Designing a nanobody against PurS

Our target is PurS, a subunit of phosphoribosylformylglycinamidine synthase, from the Terrabacteria group.

Target sequence: MYYKATIRVTLRPSVLDPAGVAVRSGLQQLGYTGVSNVRIGKYIELELEATDDAEARRQIDRLCDQMLANPVIEVYKFEIAALEAAAR

Starting nanobody, numbered sequentially along the chain: EVQLVESGGGLVQPGGSLRLSCAASGRTDGILSMGWYRQAPGKGRELVAGIKSTGRITGYADSVKGRFTISRDNAKNTLYLQMNSLRPEDTAVYYCAFREFGGRGLGPEEFEYWGQGTLVTVSS

Here is the predicted structure of the unmutated complex.
Amino acid sequence: MYYKATIRVTLRPSVLDPAGVAVRSGLQQLGYTGVSNVRIGKYIELELEATDDAEARRQIDRLCDQMLANPVIEVYKFEIAALEAAAR
Amino acid sequence: EVQLVESGGGLVQPGGSLRLSCAASGRTDGILSMGWYRQAPGKGRELVAGIKSTGRITGYADSVKGRFTISRDNAKNTLYLQMNSLRPEDTAVYYCAFREFGGRGLGPEEFEYWGQGTLVTVSS
């Protein structure tokens, strides 16, 4: 069975985000002075084969912990959808 | 949307054992990490033990290693803490906590859902 995963990776709230700081400064120069706490992350889409939803979630959790995120300084959240239902 | 209810607390003599349970209800399919925390009088909440939804144990506090065991029942959405060789310093309110985010941070601020707590008193 095939799955599409959508994955969001962001820095932990306690970790400084220099890109977010730079974007906030730029927004202030454009007059958006009410904007605060800009955070920049990664959005990842992938497809994988798994026997069922539980196996798909286990594989994606491993991929995130081992490769897609640095789990010491980042957090991740993901959603899955069965492609067999969508593709057919 | 996730509701957590702890049970199994009580009064026990030093050296005794207790088993805590945390029953989860609601939408639990997105939960990636779970843990037990405790709060002694006048102190902040501290990690006791953590486990991922896959069953992988993420860690124990040094003060409980070898005495406490975290586990879960996949079929019942229940988290357990087996506490053996209890000491007076283990006296605290014990909380279970769940979250939908992965990552290795285990501070209490990293968790979204909390139970109301169950009191454990270890006294001679």

Every structure and every verdict of better or worse comes from computation, and none from measured binding.

We begin with F101M+G102L, in the nanobody's CDR3, and the pair is predicted to bind worse. In the starting design, F101 rests against the target's V75 and K77, while G102 makes a backbone hydrogen bond with the target's Y76. The variant has no reliable placement, so we cannot tell which change is responsible. We keep the starting design.

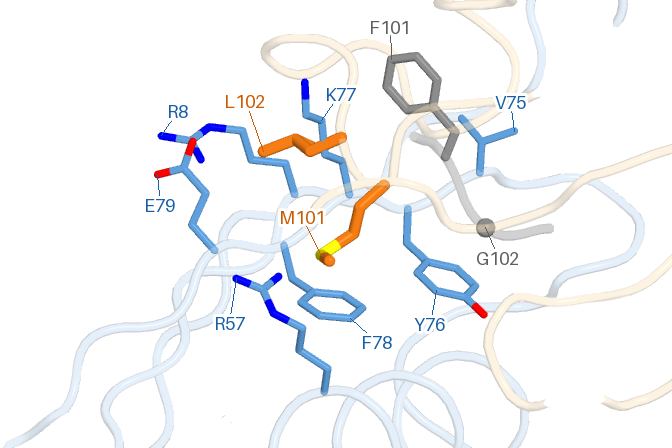
F101M+G102L laid onto the earlier pose near the target's V75, Y76, K77 and F78, with old side chains gray, new ones orange and target residues blue. Each close-up shows one of several predicted models, with close polar atoms joined by dashes; the description keeps to bonds found in a majority of the models.

Next comes G102I alone, which is predicted to bind better. Isoleucine keeps the backbone bond to the target's Y76 and adds a side chain that lies against Y76 and F78. Covering these rings with a hydrophobic group plausibly outweighs the loss of hydrogen bonds from the binder's K52 to Y76 and from its R104 to P71. The binder's L32 also trades contact with Y76 for K77. This becomes the running best.

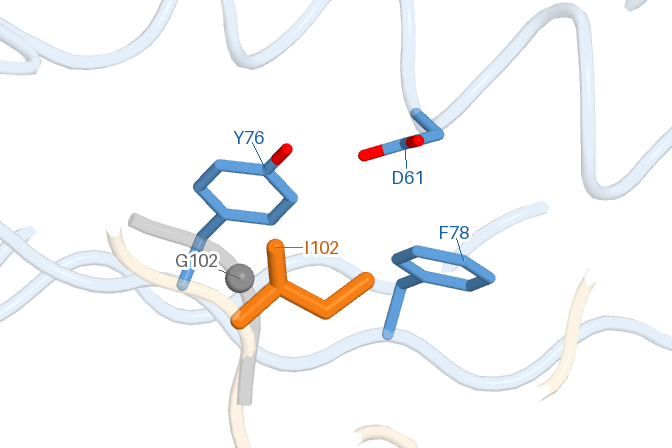
G102I with the target's D61, Y76 and F78.

In CDR1, L32M improves predicted binding again. Methionine touches the target's K77 and F78, just as leucine does, and the binder's I102 gives up its contact with F78. A longer, flexible side chain may fit this surface more comfortably, though the contacts alone do not explain the gain. We carry M32 forward.

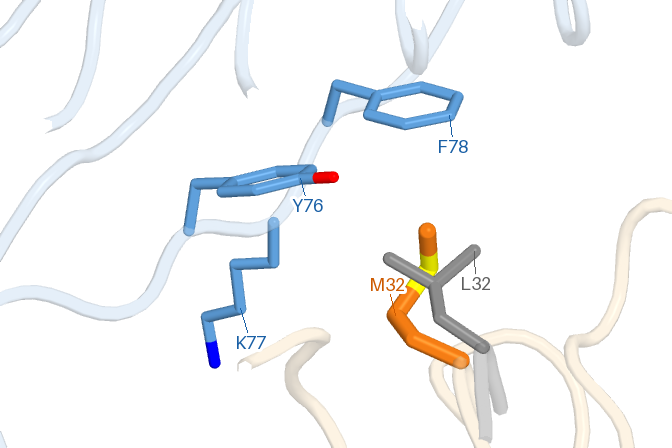
L32M beside the target's Y76, K77 and F78.

At the same position, M32V is predicted to bind far worse, and the complex has no dependable arrangement. Valine is shorter than leucine or methionine and probably cannot reach the target's K77 and F78 as they do. Methionine stays.

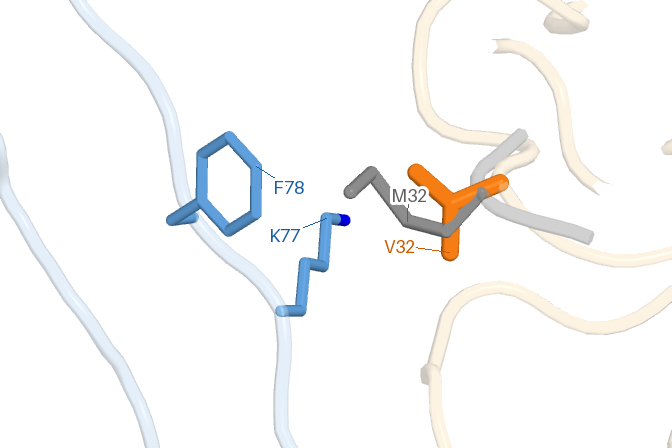
M32V with the target's K77 and F78.

With T54Q+R104Y, the design is predicted to bind much worse. In the running best, T54 of CDR2 only grazes the target's R57 and D61, while R104 of CDR3 forms a salt bridge with D65 and leans on P71. Tyrosine cannot supply that charge, and glutamine needs more room than threonine. Either could explain why the variant finds no clear position, and both are dropped.

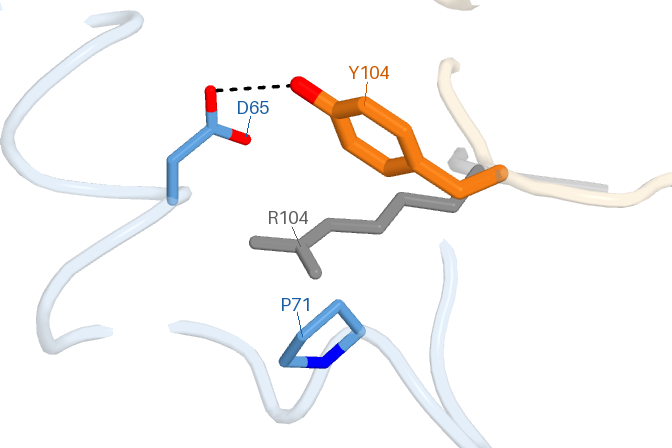
R104Y near the target's D65 and P71.

The next step, F101L, brings a large fall in predicted binding. By now the binder's F101 sits against the target's P13 and V75, and with leucine there the docking becomes uncertain. Since leucine is also hydrophobic, the inference is that this spot needs the size or flat shape of the ring. We keep F101.

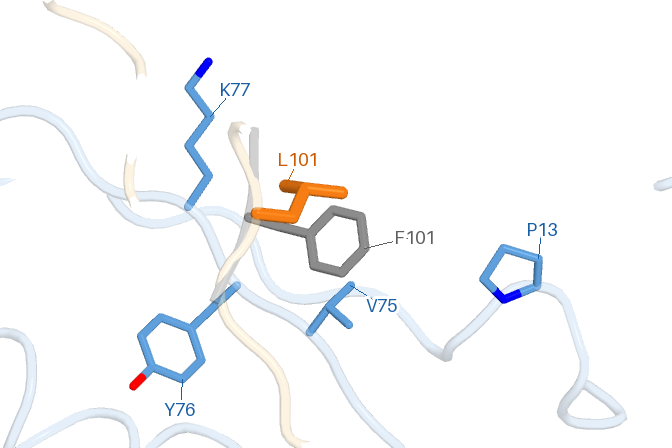
F101L among the target's P13, V75, Y76 and K77.

E100Q+I102L is also expected to bind far worse, with no trustworthy model of the complex. Glutamine removes the charge that lets the binder's E100 form a salt bridge with the target's K77, and leucine reshapes the side chain lying on Y76. This step cannot separate the two effects, and the running best stands.

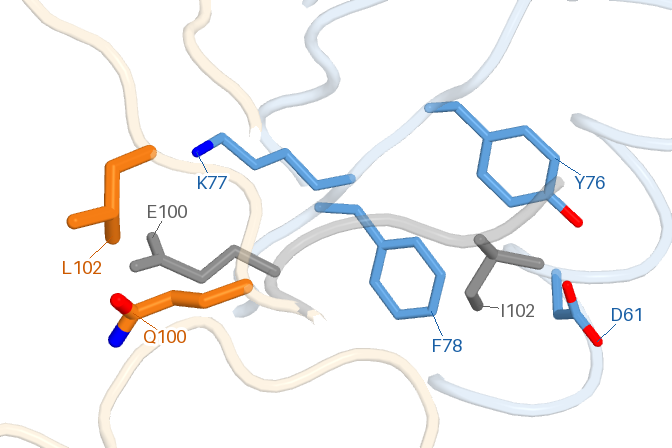
E100Q+I102L laid onto the earlier pose, with the target's Y76, K77 and F78.

Now take E100D+G105F, which is predicted to bind better. Aspartate keeps the salt bridge to the target's K77 on a shorter side chain. At binder position 105, where glycine only brushes the target's R12, phenylalanine settles against R12 and V72. An aromatic ring is a natural partner for both an arginine and a valine, but the gain belongs to the pair of changes. Both enter the running best.

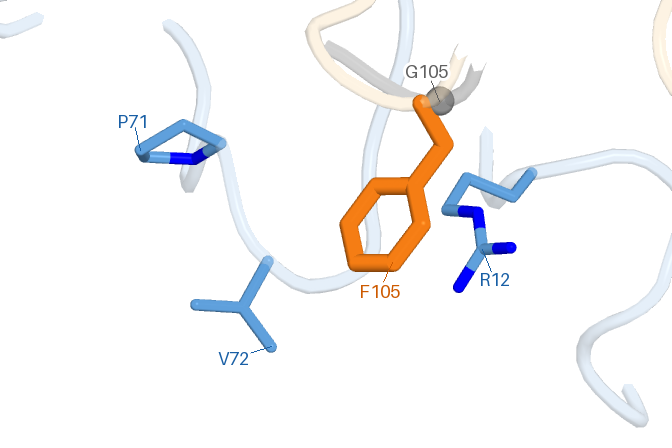
G105F with the target's R12, P71 and V72.

Back at position 101, F101S is predicted to bind far worse. Serine still touches the target's V75 but misses P13, and the binder's F105 comes away from R12 and V72. The binder's R104 gains a backbone hydrogen bond to R12, while its R56 ends up near the target's R62, a like charge. The ring at 101 seems to help position the rest of the loop, and we retain it.

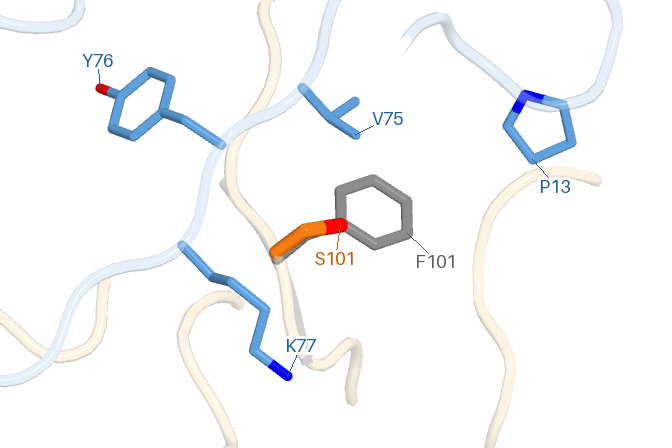
F101S near the target's P13, V75, Y76 and K77.

K52R+D100E preserves both charges, yet it is predicted to bind much worse. In the running best, K52 of CDR2 lies against the target's D61 and forms a salt bridge with it, while D100 pairs with K77. Both replacements are longer and may disturb that spacing, but the variant's placement is too uncertain to show it. Neither is kept.

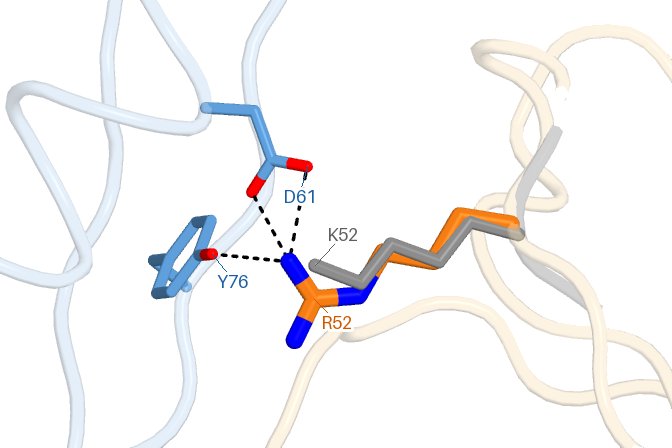
K52R with the target's D61 and Y76.

D100E on its own is predicted to bind far worse, so one of those changes is enough to do harm. The salt bridge to the target's K77 survives, but the binder's F101 leaves P13 for R8, and its F105 loses R12 and V72. New links, from the binder's G30 to K77 and its R56 to D61, do not compensate. Glutamate serves in the earlier designs, so the preference for aspartate may depend on context: the shorter acid perhaps lets both rings sit on the target together. D100 remains.

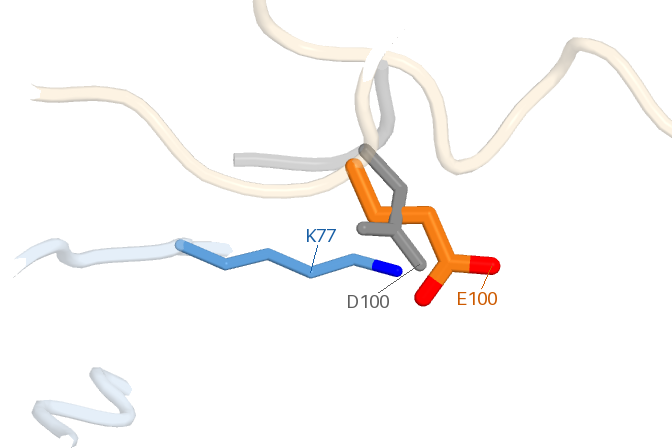
D100E beside the target's K77.

For D100E+R104K, predicted binding is again far worse, and the nanobody shifts on the target. The glutamate now hardly reaches the target's K77. At binder position 104, arginine's contact with P71 gives way to a backbone hydrogen bond between lysine and R12. The binder's M32 loses K77, and its F105 loses R12 and V72. Because D100E is damaging alone, we learn little about lysine itself, and we discard the pair.

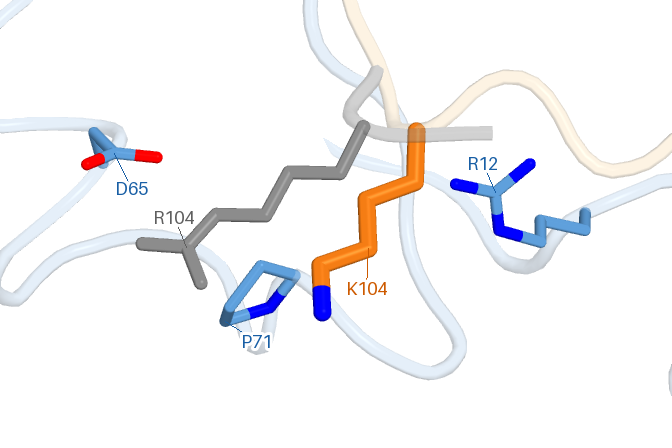
R104K with the target's R12, D65 and P71.

The single change I102L is predicted to bind worse. Locally it looks fine, since leucine keeps the backbone bond and side-chain contact with the target's Y76 and even adds F78. But the binder's F105 again leaves R12 and V72, its R104 makes a backbone hydrogen bond to R12, and its R56 approaches the target's R62. Isoleucine, which branches closer to the backbone, may hold the loop in a more suitable shape, and it stays.

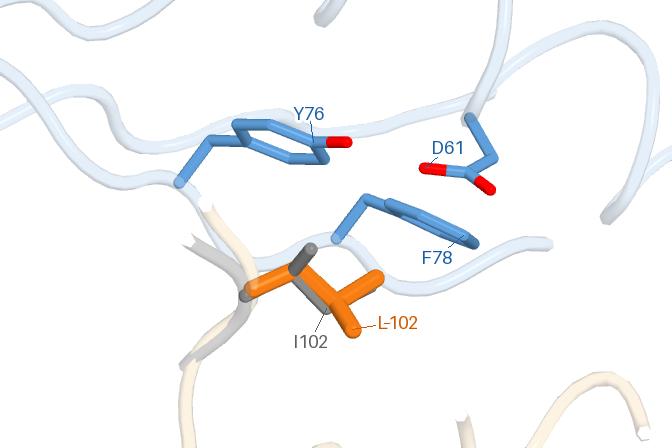
I102L with the target's D61, Y76 and F78.

Then we have F101N, predicted to bind far worse and left without a convincing placement. A small polar amide is probably a poor substitute for a ring against the target's nonpolar P13 and V75, in keeping with the results for leucine and serine. The running best is unchanged.

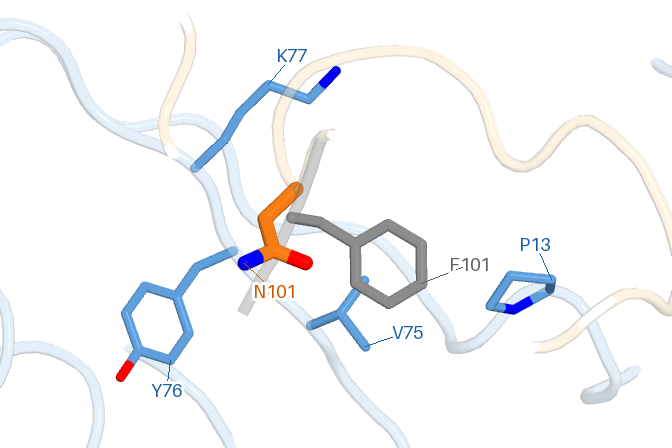
F101N laid onto the earlier pose near the target's P13, V75, Y76 and K77.

I102P+F105Y lowers predicted binding sharply, and no stable picture of the complex emerges. Proline has no backbone NH and restricts the chain just where the binder's I102 bonds to the target's Y76. Tyrosine adds a hydroxyl to the ring that covers R12 and V72. Either might be the problem, and we take neither forward.

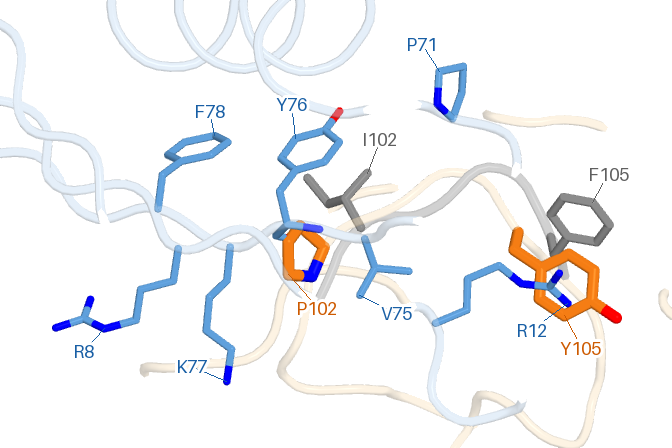
I102P+F105Y laid onto the earlier pose, with the target's R12, P71, Y76 and F78.

Further along CDR3, L106W+G107P is predicted to bind better. Neither original residue has a lasting contact with the target. The tryptophan has none either, and the proline only skims the target's R12, though the binder's E110 gains contact with P13. The benefit may be indirect, perhaps a stiffer loop, but the contacts cannot settle that or assign it to one change. This is the new running best.

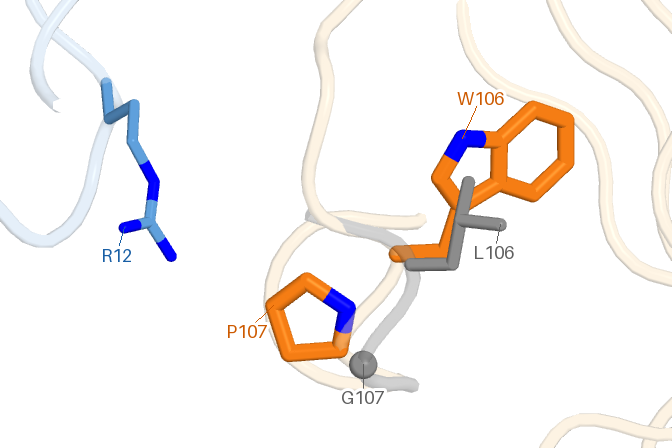
L106W+G107P with the target's R12.

With T54A+E110D, the design is predicted to bind worse. The binder's T54 now rests on the target's R57 and D61, and alanine keeps only R57. Aspartate at 110 still touches P13 but loses glutamate's salt bridge with R12. Both shortened side chains give something up, so either may contribute, and we keep T54 and E110.

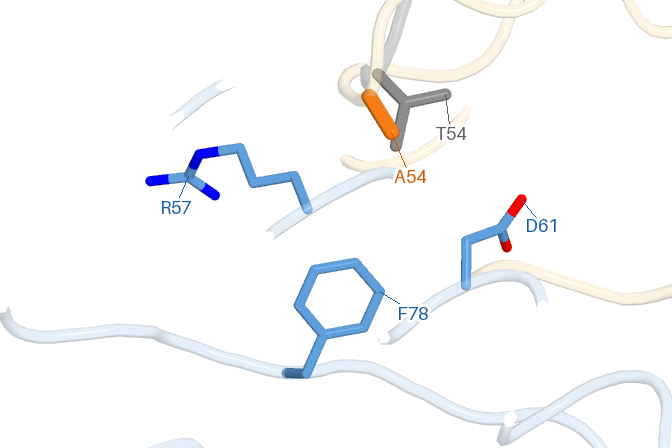
T54A near the target's R57, D61 and F78.

The best design overall therefore carries L32M+E100D+G102I+G105F+L106W+G107P. It is predicted to bind far better than the starting nanobody, and its modelled interface is confident.

Final sequence: EVQLVESGGGLVQPGGSLRLSCAASGRTDGIMSMGWYRQAPGKGRELVAGIKSTGRITGYADSVKGRFTISRDNAKNTLYLQMNSLRPEDTAVYYCAFRDFIGRFWPPEEFEYWGQGTLVTVSS

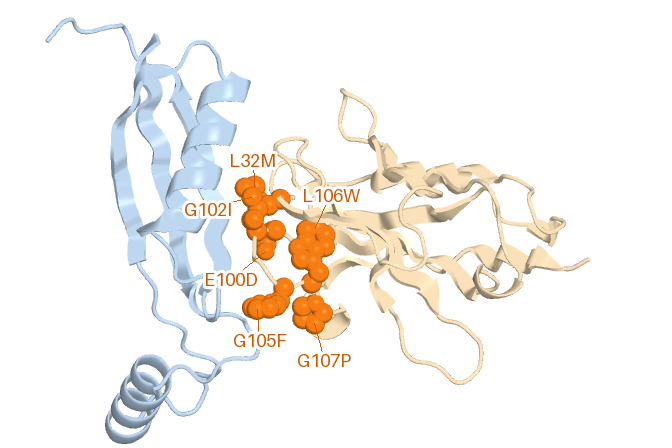
The final complex, with the target pale blue, the binder pale orange and the side chains that differ from the start as orange spheres.

So what does PurS want from a binder? The predictions favor a CDR3 that follows the target's strand from V75 to F78 and reaches the neighbouring loops. That means phenylalanine at binder position 101 against P13 and V75, and isoleucine at 102, bonded to the backbone of Y76 and resting on its side chain. The favored design also has F105 over R12 and V72, and R104 against P71, followed in the loop by W106 and P107, whose support comes only as a pair. From CDR1, methionine at 32 covers K77 and F78, and from CDR2, T54 meets R57 and D61.

Around this patch, the predictions favor complementary charges of suitable length: the binder's D100 for the target's K77, K52 for D61, and E110 for R12. They argue against valine at 32, smaller or polar residues at 101, leucine at 102, and glutamate at 100 once F105 is present. Above all, be wary of a change that keeps its own contacts but pulls F105 off the target, because even conservative swaps that do so are predicted to bind worse.